Biochemist: The target is a DUF3293 domain-containing protein from Xanthomonadaceae, and the binder is a nanobody, each numbered sequentially along its chain.

Target: MNDQHSIDDARLITLLHAYLAARYRWQSRSDWHDVVIGLPTPGLDLRYPDASSYGLLSAWNPQSDVRAPTENRRADKALEAELAATGLPCIPAFASAADRSWREPSWIVFGMQVEAFDALARRFGQLGTLWWRRESPVRLRMDARRPEGLEGDSDVDWLR

Starting nanobody: QVQLVETGGGLVQPGGSLRLSCAASGFTGVRPWEGWARQVPGKGLEWVSYITPSGNIYYQDSVKGRFTISRDNAKSTVYLQMNSLKPEDTAVYYCATFYYDDEDDEPYQSWGQGTQVTVSS

This is the structural model for those sequences.
Amino acid sequence: MNDQHSIDDARLITLLHAYLAARYRWQSRSDWHDVVIGLPTPGLDLRYPDASSYGLLSAWNPQSDVRAPTENRRADKALEAELAATGLPCIPAFASAADRSWREPSWIVFGMQVEAFDALARRFGQLGTLWWRRESPVRLRMDARRPEGLEGDSDVDWLR
Amino acid sequence: QVQLVETGGGLVQPGGSLRLSCAASGFTGVRPWEGWARQVPGKGLEWVSYITPSGNIYYQDSVKGRFTISRDNAKSTVYLQMNSLKPEDTAVYYCATFYYDDEDDEPYQSWGQGTQVTVSS
Repeated sequence: MNDQHSIDDARLITLLHAYLAARYRWQSRSDWHDVVIGLPTPGLDLRYPDASSYGLLSAWNPQSDVRAPTENRRADKALEAELAATGLPCIPAFASAADRSWREPSWIVFGMQVEAFDALARRFGQLGTLWWRRESPVRLRMDARRPEGLEGDSDVDWLR
Repeated sequence: QVQLVETGGGLVQPGGSLRLSCAASGFTGVRPWEGWARQVPGKGLEWVSYITPSGNIYYQDSVKGRFTISRDNAKSTVYLQMNSLKPEDTAVYYCATFYYDDEDDEPYQSWGQGTQVTVSS
């Protein structure tokens, strides 16, 4: 349960810009393929013709607070188990900083309704996630209220 | 494998029109994603319009009502009709196609070399 803004606006803006600049990728048999906020993902649509939607999330470093690798691996296993229990297809993915100062293993789940996806991400403490419908542009989802005075971004959804 | 050649760019006054063409060769028979992106000076690459394999068409908000994408399958050519051009449309325009190779079970993408569009008095 978390009811209040525990993150100040300056940190939230910093993280927003980091998430917008981050590199998100998935791997086919032999190559890595980008997931770019504001663009569609033709590679996923072509490879997975039955997918209706995509959700990209991580269990690593909730709220972007660095923690021990063993804690992150345990959370990742828990996320993998929850995704498996849904019966929905999913594939591994990765997110990393543009300057490669960090990288996180991630998952792309197919066909999850956005409300369930947001609830899952919130249980894992994830401030930023990606969700989009097939053939539509990728959207960044921020589990926070948009800071006063920040210009809106048409590719960003503020959830609170 | 797929090669793309853009034509139709140039210099035009505000309010003018241009028609960009993108001729493709080397397709393996699967209808691809096809579209246009642009590189505006001082900004990153942005998607302008695309046609999906299911035939759906997308336009960026800033160009809706002014630009029209179309495809001639017999000529393997995608067009972008650009009307009511504004100085902010000045950019290098790239066509792109995303396709799936059934033999490799792999997605691929191809981009053209780009064509300059300049809207200026």

How does it sit?

Structural biologist: All structures and binding effects here are computational predictions, with no experimental measurements behind them. The binder's W33, in CDR1, lies against target P40, P42, D45, L46 and E135, and framework W47 meets target L39. In CDR2, T52, S54 and N56 hydrogen-bond to target E135, while Y50 and Y58 rest on target prolines. CDR3 covers the target's short helix around L46 and reaches its S28–S30 loop.

Biochemist: What does the first step, Y50T+T52Y+F98M, do?

Structural biologist: It ranks worse than its parent, the starting design. Binder Y50 packs on target P40 and bonds to the E135 backbone, T52 bonds to E135, and F98 covers P42. The variant has no reliable pose, so its contacts are unknown, though tyrosine may be too bulky at 52.

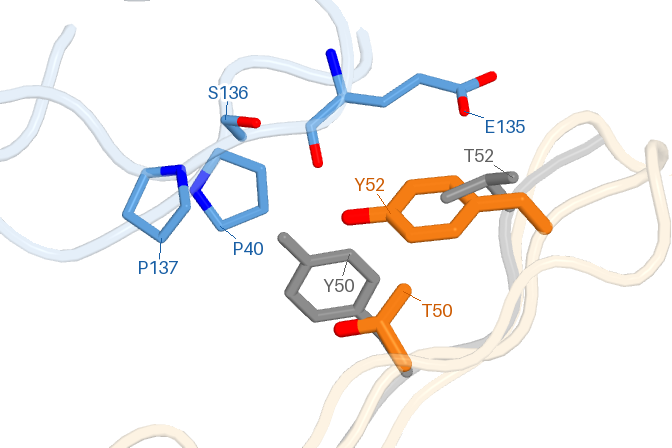
T52Y and Y50T overlaid on the parent's pose near target P40 and E135, with old side chains gray, new ones orange and target residues blue. Each close-up shows one of several predicted models, with close polar atoms joined by dashes; the description keeps to bonds found in a majority of the models.

Biochemist: And W33F+F98Y+P107S?

Structural biologist: Predicted affinity falls, and the placement is uncertain. The binder's central ring shrinks, a hydroxyl joins the ring facing target P42, and polar serine replaces a proline lying against target H33 and G43. Any of these could weaken nonpolar packing.

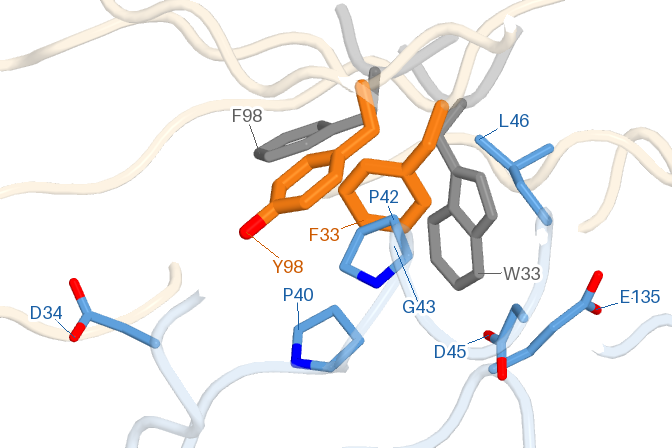
W33F and F98Y beside target P40, P42 and L46.

Biochemist: What about D104T+D105G+E106Y, in CDR3?

Structural biologist: The calculation disfavors it and finds no dependable pose. In the parent, D104's backbone bonds to target R29, D105 forms a salt bridge with R47, and E106 engages S28, R29 and S30. Removing these acids plausibly costs attraction to the target's arginines.

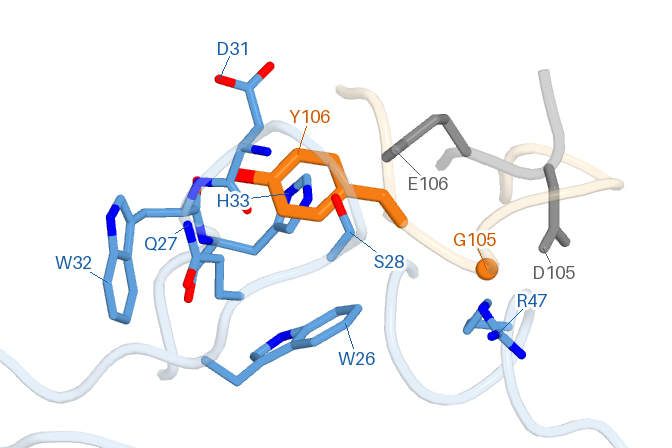
E106Y and D105G laid onto the parent's pose near target S28, D31 and R47.

Biochemist: How does W33I+Y58D fare?

Structural biologist: It is a predicted loss, with no trustworthy pose. Isoleucine has much less surface than tryptophan to spread across target P40, P42 and L46, and aspartate puts a charge where a ring meets target P137. Either could matter.

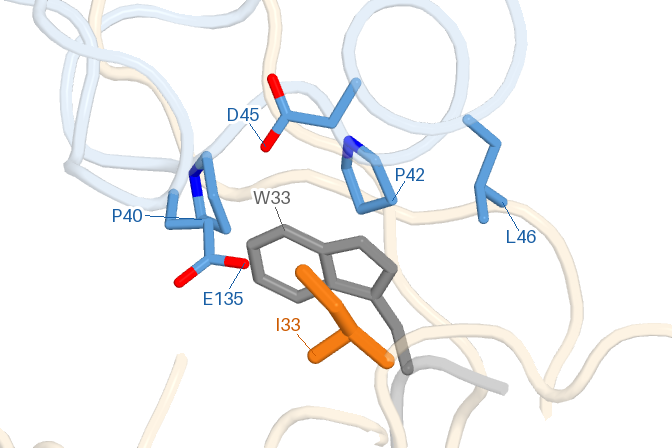
W33I superimposed on the parent's pose by target P40, P42 and L46.

Biochemist: And P53G+F98M+P107Q?

Structural biologist: This ranks worse, and its position is unresolved. Binder P53 only grazes target L46 and E135, whereas F98 and P107 sit against the helix at P42 and G43. Replacing both prolines might loosen the loops, but that is an inference.

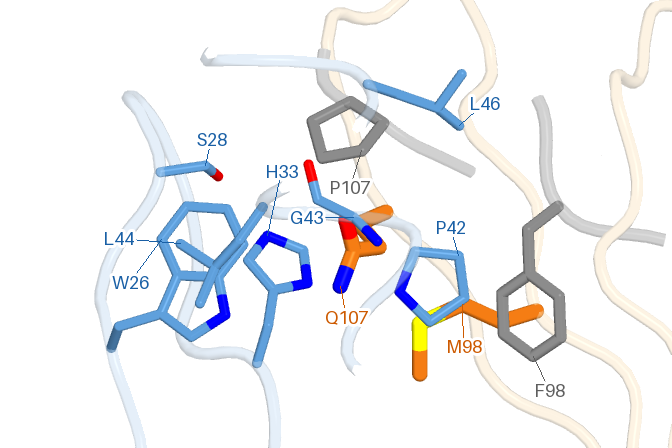
P107Q and F98M near target H33, P42 and G43.

Biochemist: What happens with W33L+Y50G?

Structural biologist: It is predicted to destabilize the complex, and no convincing pose emerges. Both aromatics contact target P40 in the parent, so a smaller side chain and a glycine probably leave that proline poorly covered.

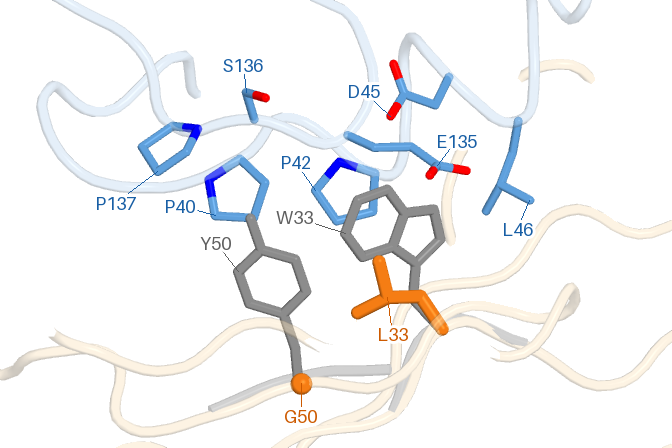
W33L and Y50G placed on the parent's pose around target P40 and E135.

Biochemist: And T52S+P107V?

Structural biologist: Predicted affinity rises, making this the new parent. Serine keeps threonine's hydroxyl, its hydrogen bond and its packing with target E135. Valine, compact and nonpolar, meets target H33 and G43 as proline does. Binder E106 now lies near the like-charged target D31, so the contacts offer no clear reason for the gain.

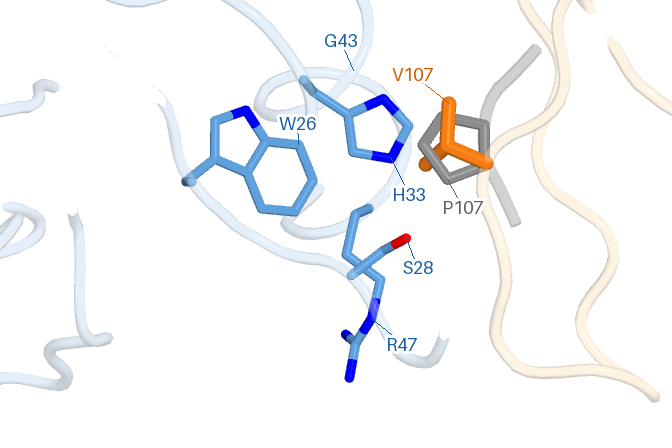
P107V next to target H33 and G43.

Biochemist: What does N56F+Y58E do in CDR2?

Structural biologist: The calculation disfavors it. Phenylalanine packs against target E135 but cannot supply asparagine's hydrogen bond, and glutamate scarcely reaches P137, where tyrosine packs. Binder W33 also loses target L46. New contacts from binder W47, Y50 and P53 apparently do not compensate.

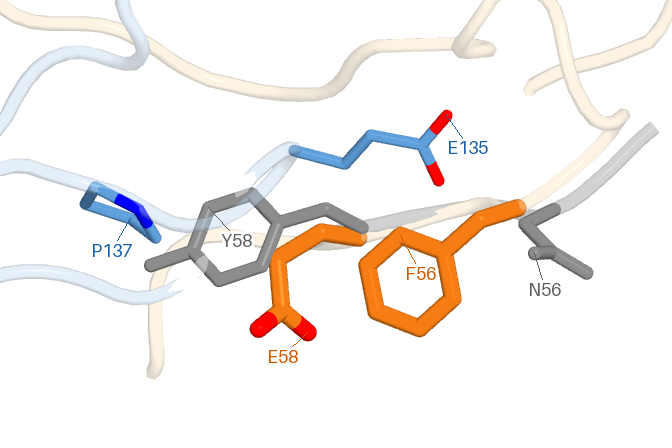
Y58E and N56F by target E135 and P137, with the old binder laid onto the new pose.

Biochemist: And W33K+S54K+E106N?

Structural biologist: That brings a large predicted loss and no credible pose. One lysine puts charge on a largely nonpolar patch, and the other replaces a serine bonded to target E135. Binder E106, bonded to target S28 and R29, also changes. Any relief of its repulsion with target D31 seems outweighed.

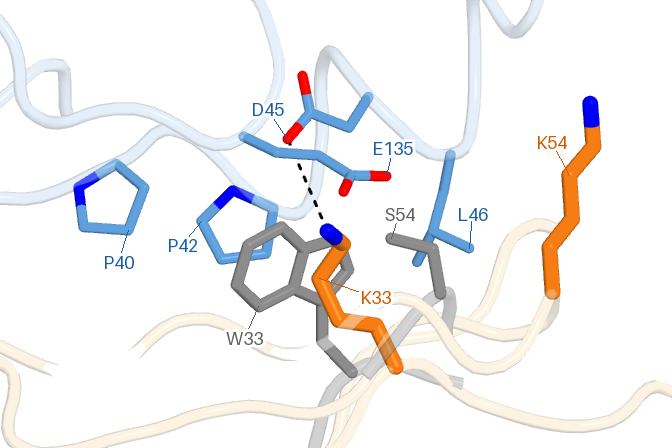
W33K and S54K near target P42, L46 and E135.

Biochemist: How about W33M+Y100L?

Structural biologist: It ranks far worse and cannot be placed reliably. Both binder rings contact target L46 in the parent, and Y100 also lies along R47. The replacements are hydrophobic too, suggesting that size and flat shape matter at one or both positions.

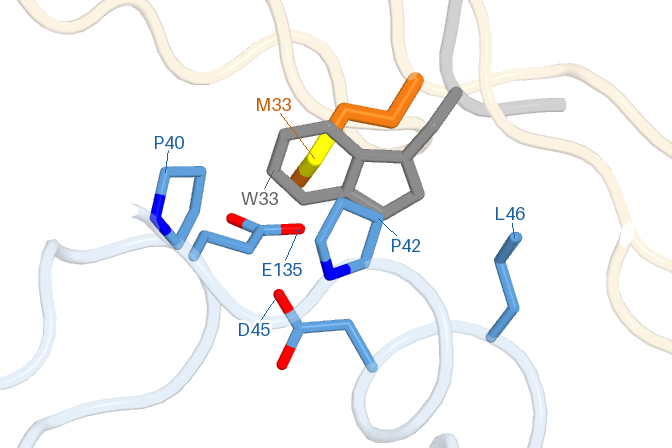
W33M facing target P40, P42 and L46.

Biochemist: And E34M+F98V?

Structural biologist: This is a predicted gain, and both mutations carry forward. Binder F98 packs on target P42, while the smaller, branched valine contacts both P42 and L46, perhaps fitting the helix more closely. Neither residue at binder position 34 touches the target steadily, but an indirect contribution remains possible.

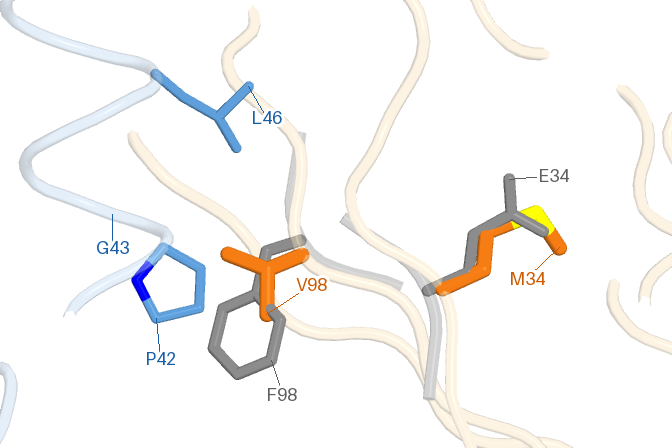
F98V and E34M with target P42, G43 and L46.

Biochemist: What comes of I57A+Y58L+D104Y?

Structural biologist: It ranks better and becomes the parent. Leucine retains the packing on target P40 and P137 that Y58 has by now, but drops E135. Binder Y104 keeps the bond to target R29, which uses the binder's backbone and needs no acid. Position 57 stays out of steady contact. None of this clearly explains the improvement.

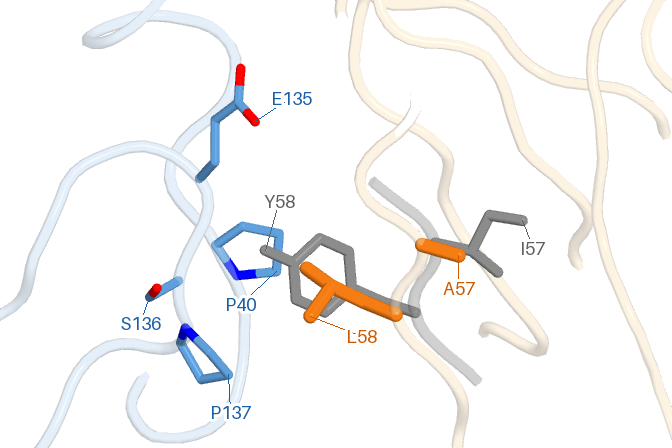
Y58L and I57A near target P40 and P137.

Biochemist: And S52A+Y99A+Y104G?

Structural biologist: Predicted affinity falls sharply, leaving the pose in doubt. Alanine at 52 lacks a hydroxyl for target E135. Binder Y99 only brushes target L46, and glycine could in principle keep the backbone bond to R29, but losing both tyrosines may unsettle CDR3.

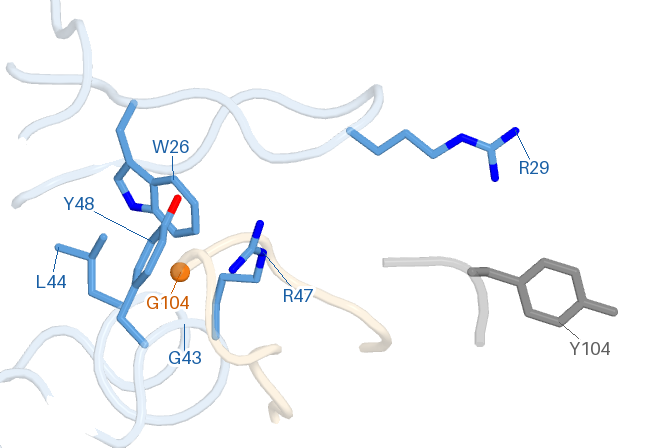
Y104G overlaid on the parent's pose near target R29 and R47.

Biochemist: What about Y100T+Y104E+D105I?

Structural biologist: It is disfavored by the calculation. Threonine keeps target L46 but loses R47. Glutamate gives up the backbone bond to target R29 and hardly touches R47, while isoleucine trades the R47 salt bridge for packing on R29. The weakened hold on R47 is a plausible cause.

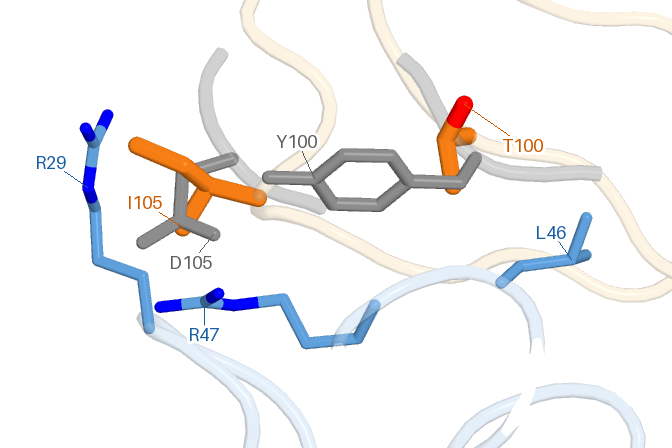
D105I and Y100T beside target R29, L46 and R47.

Biochemist: And G29F+R31K+P32A, in CDR1?

Structural biologist: It is predicted to stabilize the complex, so the parent takes all three. Binder positions 29 and 32 make no steady target contact before or after, and lysine skims target L46 as arginine does. Binder D105 gains packing on target R47, so the benefit may be indirect, perhaps through loop shape.

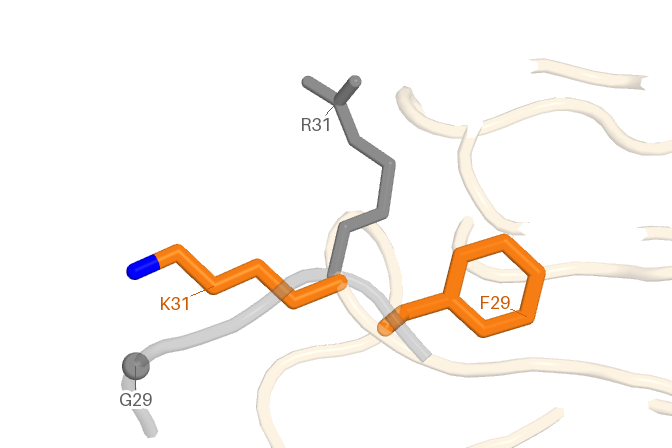
R31K and G29F, with no target residue close enough to be drawn.

Biochemist: How does N56G+Y100R do?

Structural biologist: Predicted affinity falls. Glycine loses asparagine's hydrogen bonds to the side chain and backbone of target E135. Arginine packs on target L46 and bonds to its backbone, but brings positive charge beside R47, which also loses packing from binder D105. Either mutation could be responsible.

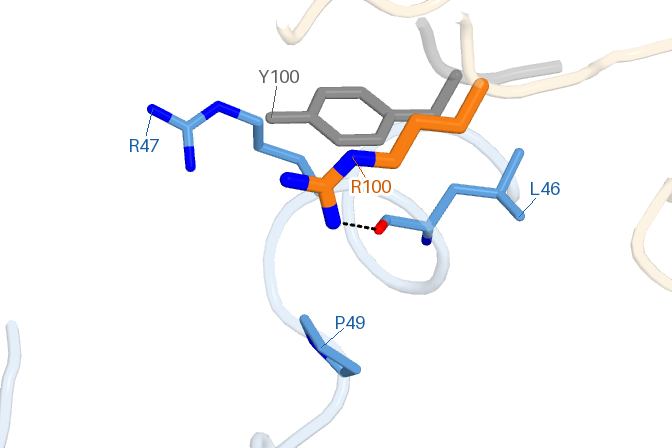
Y100R near target L46 and R47.

Biochemist: Which design ranks best overall?

Structural biologist: The one carrying G29F+R31K+P32A+E34M+T52S+I57A+Y58L+F98V+D104Y+P107V. It ranks far better than the start and has a confidently predicted interface.

Final nanobody: QVQLVETGGGLVQPGGSLRLSCAASGFTFVKAWMGWARQVPGKGLEWVSYISPSGNALYQDSVKGRFTISRDNAKSTVYLQMNSLKPEDTAVYYCATVYYDDEYDEVYQSWGQGTQVTVSS

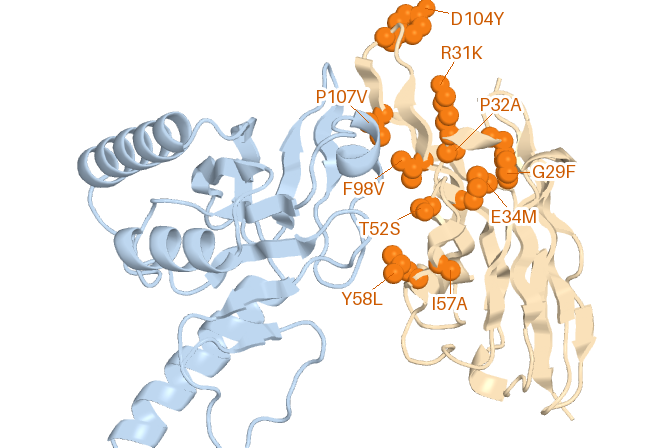
The final complex, with the target pale blue, the binder pale orange and side chains that differ from the start as orange spheres.

Biochemist: So what does this target want from a binder?

Structural biologist: Every step combines mutations, so single-position preferences are inferences. The predictions favor a broad aromatic, W33, over target P40, P42 and L46, flanked by binder W47 on L39 and Y50 on P40. Every variant replacing W33 ranks worse. Compact nonpolar side chains suit the edges: binder L58 on P40, V98 on P42 and L46, and V107 on H33 and G43.

Target E135 favors small hydrogen-bond donors, binder S52 and N56. Target R47 favors the ring of Y100 and the acid of D105. On the target's S28–S30 loop, binder E106 supplies hydrogen bonds, and position 104 holds R29 through its backbone.

The predictions argue against shrinking the central aromatics, putting charge on the proline patch, stripping donors from around target E135, or placing a positive side chain beside target R47.